# Editing a minibinder against the gkaA carrier domain

The carrier domain of gkaA, a hybrid PKS-NRPS synthetase from Penicillium citrinum, presents exposed hydrophobic side chains bordered by charged and polar groups. A binder has to cover that greasy surface without stranding the nearby charges away from water or a partner. All structures and binding effects described here come from computation, and none has been measured in a laboratory.

Target sequence: SEVFEIISGAFFQKLQISLQLPSETEKAHVLASGLDDLGVDSLIAVEIRSWFGKEIETEIPVFKVLSGGSVAQLLEYAIDNM

Starting binder: NPNLLSEEEFEELIDNYIPKFARKIVKNPKLYEILIEDVKKYFTPEQAEKFKRELKKAIEEALKQ

Here is the predicted structure of the unmutated complex.
């Protein structure tokens, strides 16, 4: 959807910075990856919650960020709760 | 609280994620309070107390390893 494309693009950019992803990293690869597998730790998880609250105006529980789903699944959860 | 999540979601959290959270808390103890604060926000007081008990047990187990 158009909403998903916009938000996934913005979140991908956030993750590139926060996780220092290689410049050649593909968006599709990141969306399919587990947040744990990308290196999201406790501090980055809190940053992600803050990012959704600030940029997307969506409250996300930290346990949803940490529960091991893919980036795409977290985005779907966030969009469903807009 | 209008943001409460379902019993099914609570049971999934308890059954599937407690050991993972415990391992992360051992690495960063500040996560405990952050996690408990959110659990209290989205679940009933009874559920939050059960989560806290199970998490404390799991933290103790993780520290033995």
């Amino acid at each position: 959807s158009e909403v998903f494309e916009i938000i996934s693009g913005a979140f991908f950019q956030k993750l590139q910075i926060s996780l220092q992803l290689p410049s050649e990293t593909e968006k599709a690869h990141v969306l399919a990856s587990g947040l744990d597998d990308l290196g999201v730790d406790s501090l980055i998880a809190v940053e992600i919650r803050s990012w959704f609250g600030k940029e997307i105006e969506t409250e996300i529980p930290v346990f949803k960020v940490l529960s091991g789903g893919s980036v795409a699944q977290l985005l779907e959860y966030a969009i469903d709760n807009m | 609280n209008p943001n409460l999540l379902s019993e099914e979601e609570f049971e999934e959290l308890i059954d599937n994620y407690i050991p993972k959270f415990a391992r992360k808390i051992v690495k960063n103890p500040k996560l405990y309070e952050i996690l408990i604060e959110d659990v209290k926000k989205y679940f009933t007081p009874e559920q939050a107390e059960k989560f806290k008990r199970e998490l404390k047990k799991a933290i103790e187990e993780a520290l033995k390893q």

The binder's first two helices surround target Phe63 and Leu66, with salt bridges to target Asp36, Arg49, Glu59 and Lys64. Each variant edits the reference, meaning the best binder so far, and is compared with it.

## Phenylalanine 21 to leucine, isoleucine 34 to phenylalanine

This variant scores far below the reference and has no reliable bound model. Binder Phe21 normally covers target Phe63 and Leu66, while Ile34 meets target Val46 and Val62. Shrinking one may leave a gap, and enlarging the other may cause crowding.

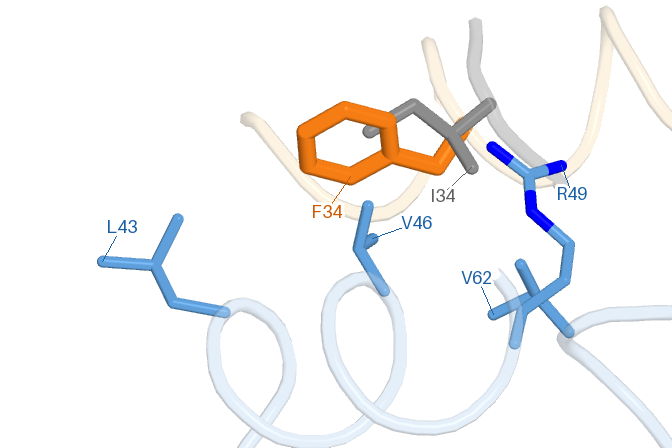
Isoleucine 34 to phenylalanine near target Val46 and Val62, with the old side chain gray, the new one orange and target residues blue. These views use one predicted model apiece and draw its polar contacts as dashes; the text follows the consensus of the predictions, so the two can differ.

## Leucine 13 to isoleucine, tyrosine 17 to histidine

With these edits, computed binding goes down. Binder Ile13 still touches target Phe63, and His17 keeps the hydrogen bond to the target's Ser67 backbone. Although binder Lys20 gains contact with Ser67, binder Asp38 and Val39 lose packing against target Val62 and Phe63 respectively, suggesting a looser second helix.

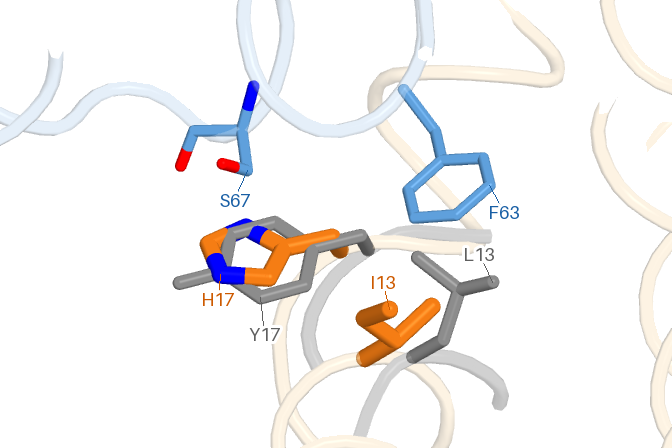
Leucine 13 to isoleucine and tyrosine 17 to histidine, with target Phe63 and Ser67.

## Leucine 35 to serine, aspartate 38 to alanine

The pair is expected to hurt greatly, and the binder's placement becomes uncertain. In the reference's second helix, Leu35 rests on target Phe63, while Asp38 pairs with target Arg49 and hydrogen-bonds to the target's Val62 backbone. Serine offers little hydrophobic surface, and alanine's side chain can make neither polar interaction.

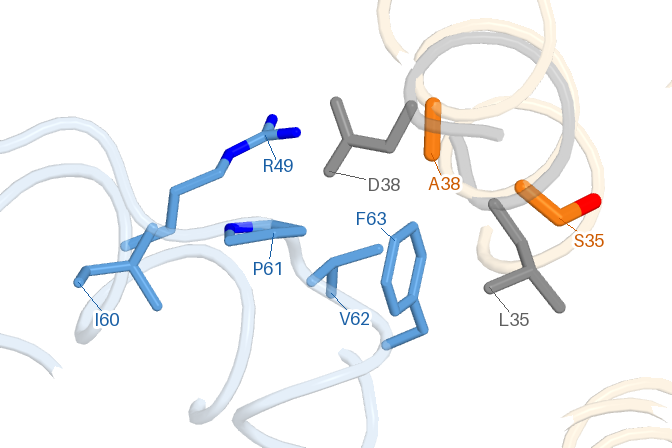
Leucine 35 to serine and aspartate 38 to alanine, overlaid on the earlier pose near target Arg49, Val62 and Phe63.

## Leucine 13 to phenylalanine

This edit gives a much poorer predicted binder, with no dependable complex. Leu13, on the binder's first helix, sits against target Phe63. Phenylalanine is also hydrophobic, so the likely trouble is fitting its larger, rigid ring.

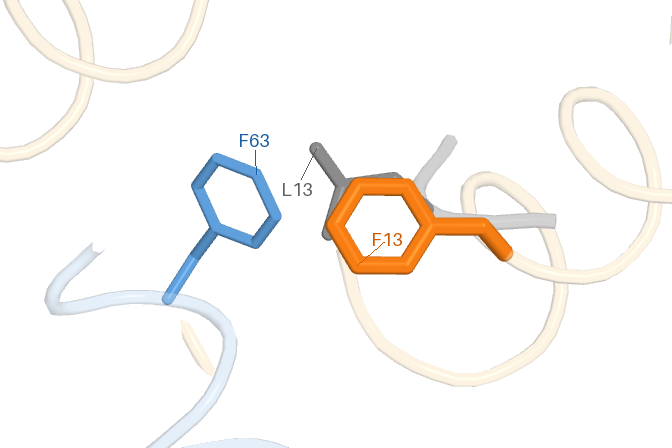
Leucine 13 to phenylalanine beside target Phe63.

## Lysine 24 to leucine, leucine 31 to asparagine

Computed binding falls steeply, and no clear binding mode emerges. Binder Lys24 and Leu31 both cover target Leu66 in the reference, with the lysine also pairing with target Asp36 and the leucine touching target Ser42. Polar asparagine may suit that surface poorly, but this variant cannot separate the two edits.

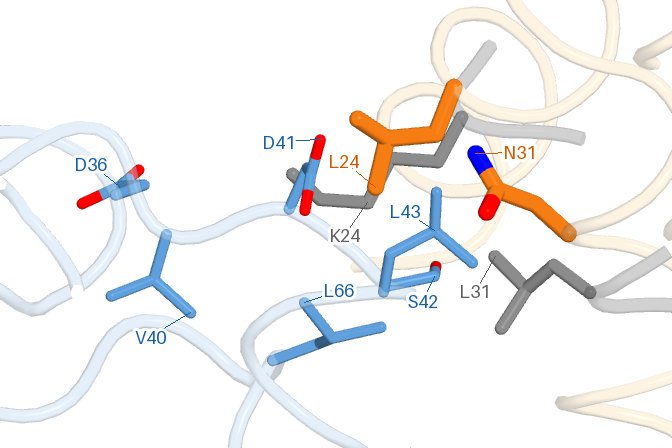
Lysine 24 to leucine and leucine 31 to asparagine near target Asp36, Ser42 and Leu66.

## Glutamate 9 to arginine

The variant scores far below the reference and cannot be placed reliably. Glu9, on the binder's first helix, forms a salt bridge with target Lys64. Reversing its charge probably turns attraction into repulsion.

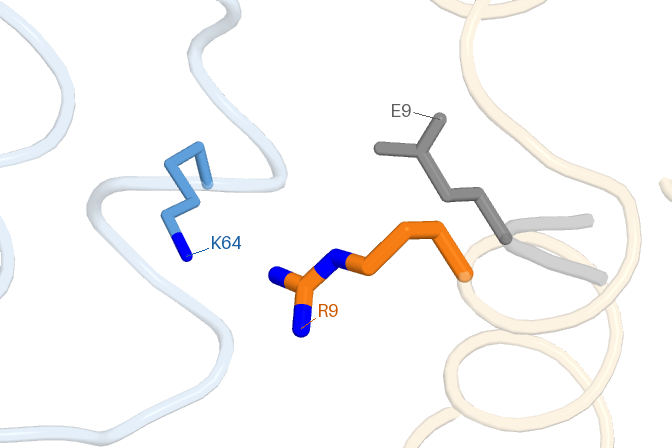
Glutamate 9 to arginine beside target Lys64.

## Asparagine 3 to glutamate, tyrosine 42 to phenylalanine

Together these edits are expected to help, and both enter the reference. Binder position 3 lies in a loop with no lasting target contact before or after. On the second helix, binder Phe42 keeps tyrosine's contact with target Pro61 but loses the one with target Phe63. Shedding the hydroxyl may make the ring easier to bury, though the contacts do not explain the gain or assign it to either edit.

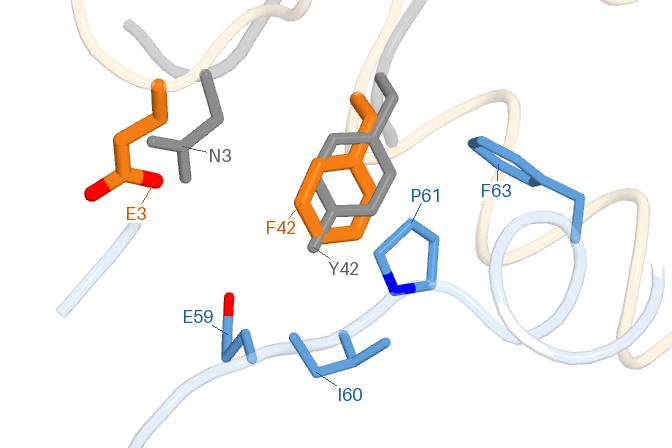
Asparagine 3 to glutamate and tyrosine 42 to phenylalanine, with target Glu59, Pro61 and Phe63.

## Leucine 31 to valine, isoleucine 34 to methionine

These second-helix edits make a far poorer predicted binder. The shorter Val31 scarcely reaches target Ser42 and Leu66, while binder Met34 keeps target Val46 and Val62 and adds Ser42. Elsewhere, hydrogen bonds rearrange and binder Val39 leaves target Phe63. The new contacts apparently cannot offset the lost ones.

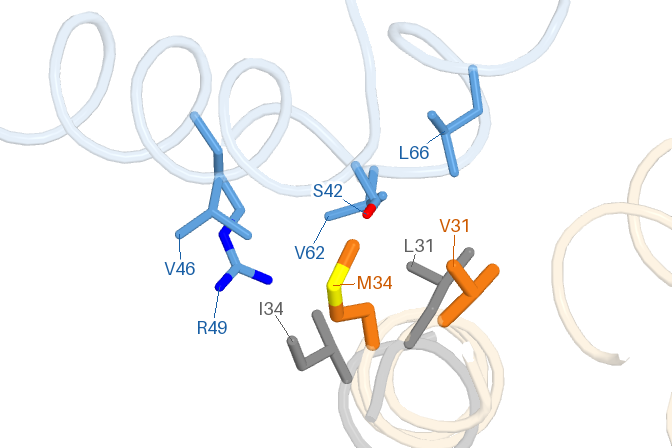
Leucine 31 to valine and isoleucine 34 to methionine near target Ser42, Val46, Val62 and Leu66.

## Asparagine 28 to threonine, leucine 31 to tyrosine

Here computed binding drops sharply, leaving no trustworthy complex. Asn28, in a binder loop, only grazes target Ser42, whereas binder Leu31 nestles against both Ser42 and Leu66. Bulky tyrosine is therefore the likelier cause, although threonine could also disturb the loop.

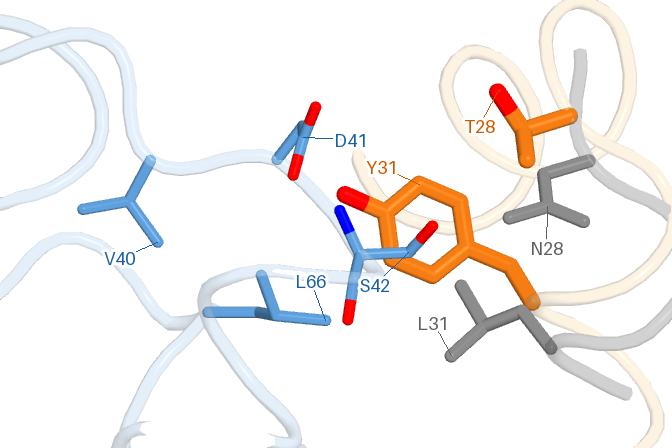
Asparagine 28 to threonine and leucine 31 to tyrosine near target Ser42 and Leu66.

## Aspartate 38 to arginine, phenylalanine 43 to glutamine

This combination is expected to hurt severely, and its bound arrangement is unresolved. Arginine puts a positive charge where binder Asp38 pairs with target Arg49. Glutamine removes a ring that leans on target Phe63 from a binder loop. Either could account for the loss.

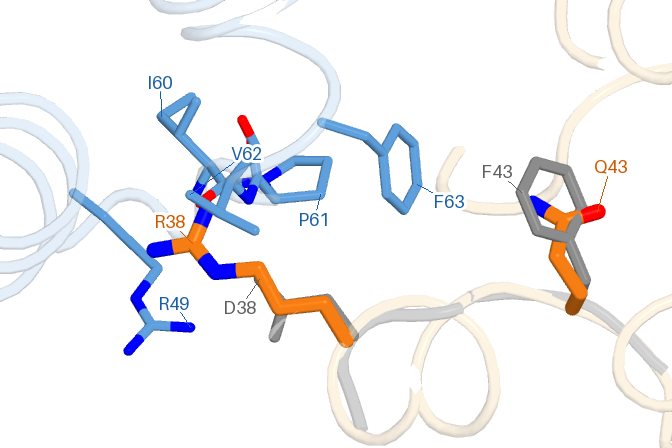
Aspartate 38 to arginine and phenylalanine 43 to glutamine, overlaid on the earlier pose near target Arg49 and Phe63.

## Tyrosine 17 to leucine, lysine 56 to glutamate

This variant scores above the reference, so both edits are carried forward. Binder Leu17 still touches target Ser67 but gives up tyrosine's backbone hydrogen bond. Position 56, on the third helix, has no steady target contact either way. Binder Glu9 also loses its salt bridge, and Asp38 its packing against target Val62, so the contacts leave the improvement unexplained.

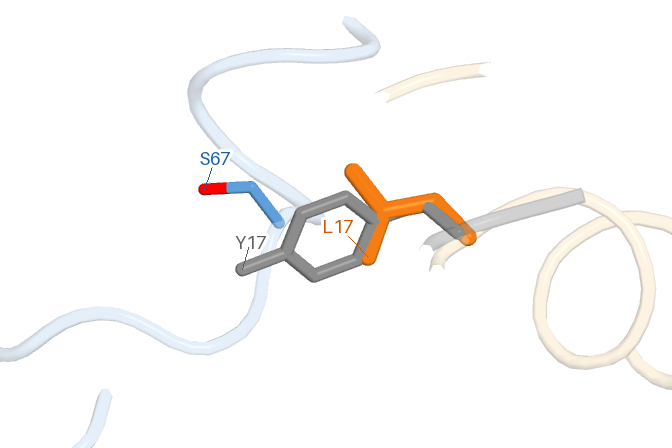
Tyrosine 17 to leucine beside target Ser67.

## Leucine 5 to isoleucine, leucine 13 to arginine

The result is a much poorer predicted binder with no convincing placement. Both binder leucines, one in the opening loop and one on the first helix, contact target Phe63. Burying arginine's charge there is probably costly, though isoleucine's different branching may contribute.

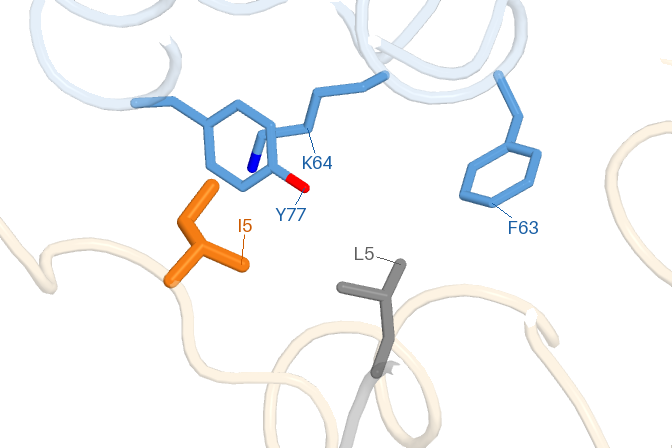
Leucine 5 to isoleucine, overlaid on the earlier pose near target Phe63, Lys64 and Tyr77.

## Phenylalanine 21 to isoleucine

Computed binding goes far down, and the model no longer defines a clear interface. Binder Phe21 spans target Phe63 and Leu66. Isoleucine keeps the hydrophobic character but presumably lacks the reach and flat face needed to cover both.

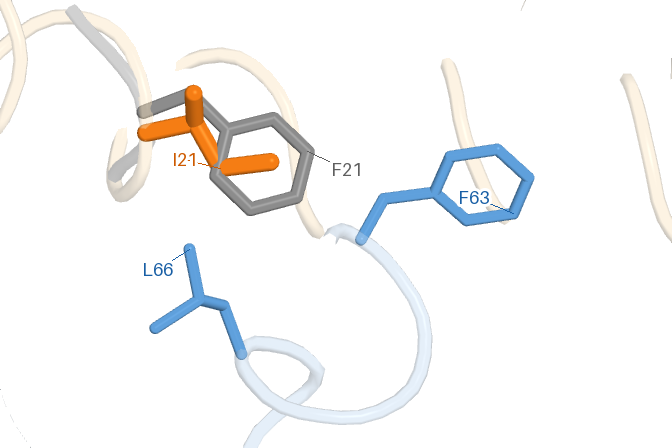
Phenylalanine 21 to isoleucine near target Phe63 and Leu66.

## Lysine 24 to leucine

On its own, this edit scores far above the reference and is kept. Binder Lys24 touches target Leu66 but by now lacks its original salt bridge to target Asp36. Leucine covers Leu66 without a charge, plausibly lowering the cost of excluding water. Binder Glu9 regains its salt bridge, Asn28 hydrogen-bonds to target Ser42, and Leu31 reaches target Val62.

The same edit fares badly alongside leucine 31 to asparagine. That points to asparagine as the earlier problem, although the reference has also changed since then.

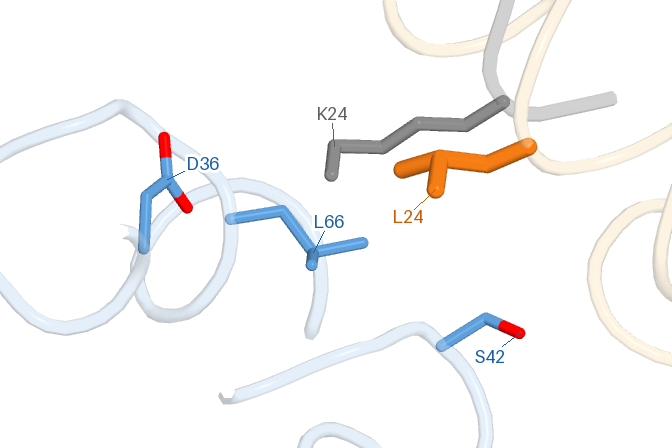
Lysine 24 to leucine near target Asp36, Ser42 and Leu66.

## Leucine 17 to proline, phenylalanine 21 to aspartate

These edits are expected to hurt badly. Binder position 17 moves from target Ser67 to Leu66, and Asp21 abandons the hydrophobic patch to hydrogen-bond with target Ser42. Binder Lys20 and Leu24 both lose their hold on Leu66. Proline may distort the first helix, while aspartate is a poor match for a greasy surface.

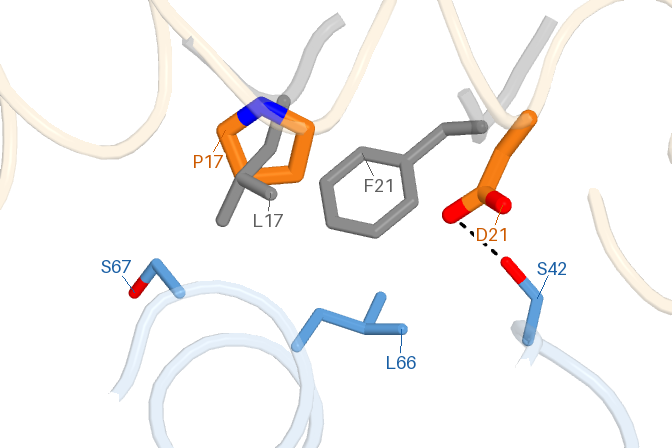
Leucine 17 to proline and phenylalanine 21 to aspartate near target Ser42, Leu66 and Ser67, with the old binder overlaid on the new pose.

## Lysine 64 to alanine

Computed binding is essentially unchanged, and the reference stays. This is the binder's own Lys64, on its third helix. Neither lysine nor alanine makes a persistent target contact there, consistent with the neutral result.

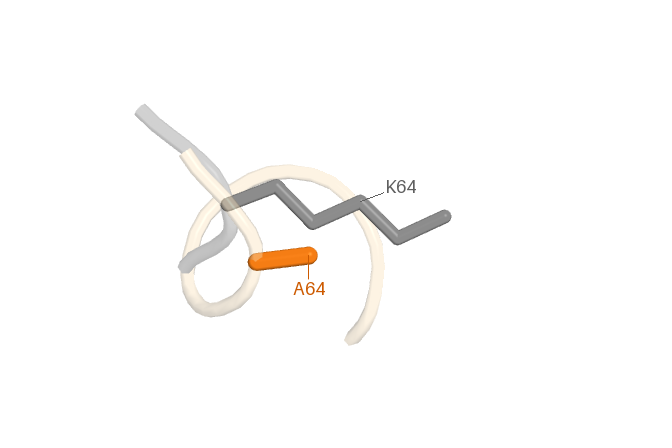
Binder lysine 64 to alanine, with no target residue close enough to draw.

## Phenylalanine 21 to valine

The valine variant scores far below the reference. Binder Val21 loses target Phe63 and only brushes Leu66. Binder Leu17 picks up Phe63, but Leu5 and Leu13 lose it, and Glu9 loses its salt bridge. The large ring thus seems to keep its neighbors seated as well as covering the target.

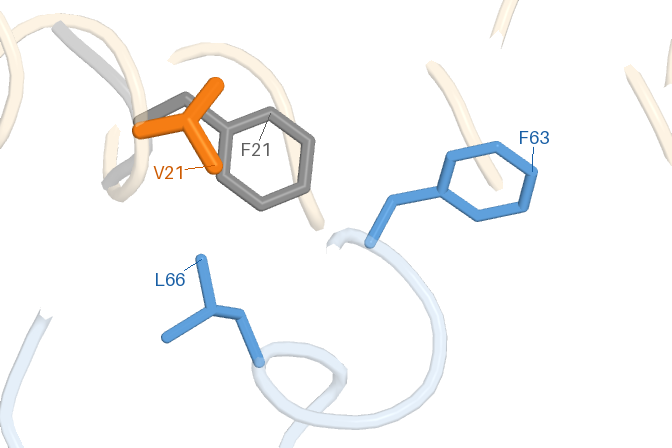
Phenylalanine 21 to valine near target Phe63 and Leu66.

## Glutamate 9 to tyrosine, aspartate 38 to serine

The pair yields a far poorer predicted binder. Tyr9 trades the salt bridge with target Lys64 for contact with target Phe63. Binder Ser38 retains the hydrogen bond to the target's Val62 backbone but loses target Arg49 and Pro61. Extra hydrophobic contact apparently does not replace the lost charge pairs and packing.

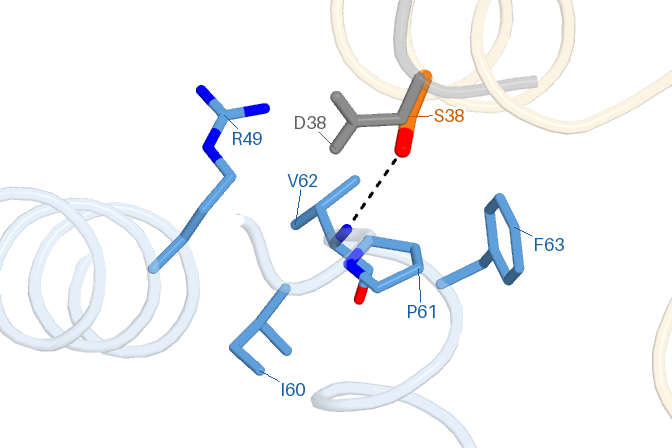
Aspartate 38 to serine near target Arg49, Pro61, Val62 and Phe63.

## The resulting design

The best design combines asparagine 3 to glutamate, tyrosine 17 to leucine, lysine 24 to leucine, tyrosine 42 to phenylalanine and lysine 56 to glutamate. It is a far better predicted binder than the start, with a confidently modelled interface.

Final binder: NPELLSEEEFEELIDNLIPKFARLIVKNPKLYEILIEDVKKFFTPEQAEKFKRELEKAIEEALKQ

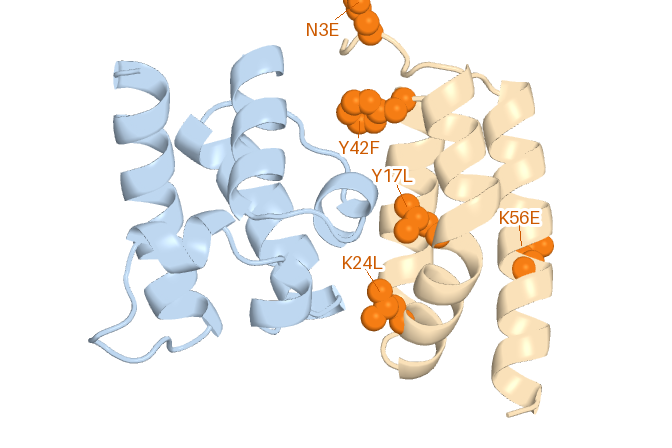
The final complex, with the target pale blue, the binder pale orange and side chains that differ from the start as orange spheres.

## What this target wants from a binder

The predictions favor a closely fitted hydrophobic surface. Binder Leu5, Leu13, Leu35, Val39 and Phe43 surround target Phe63, binder Leu24 and Leu31 cover target Leu66, and the binder's Phe21 ring spans both. Ile34 extends the cover to target Val46 and Val62. Single edits most clearly support phenylalanine at 21 and leucine at 13 and 24. Binder Leu17 and Phe42 are favored only as members of paired edits.

Around this core, the models favor complementary charges: binder Asp38 with target Arg49, and binder Glu9 near target Lys64, although that bridge comes and goes. Binder Lys20 and Lys41 pair with target Asp36 and Glu59 respectively, but are untested.

The predictions argue against smaller side chains at binder position 21, extra bulk at 13 and positive charge at 9. On the less direct evidence of paired edits, they also disfavor replacing Leu31 or Asp38, or putting polar groups against the target's hydrophobic patch.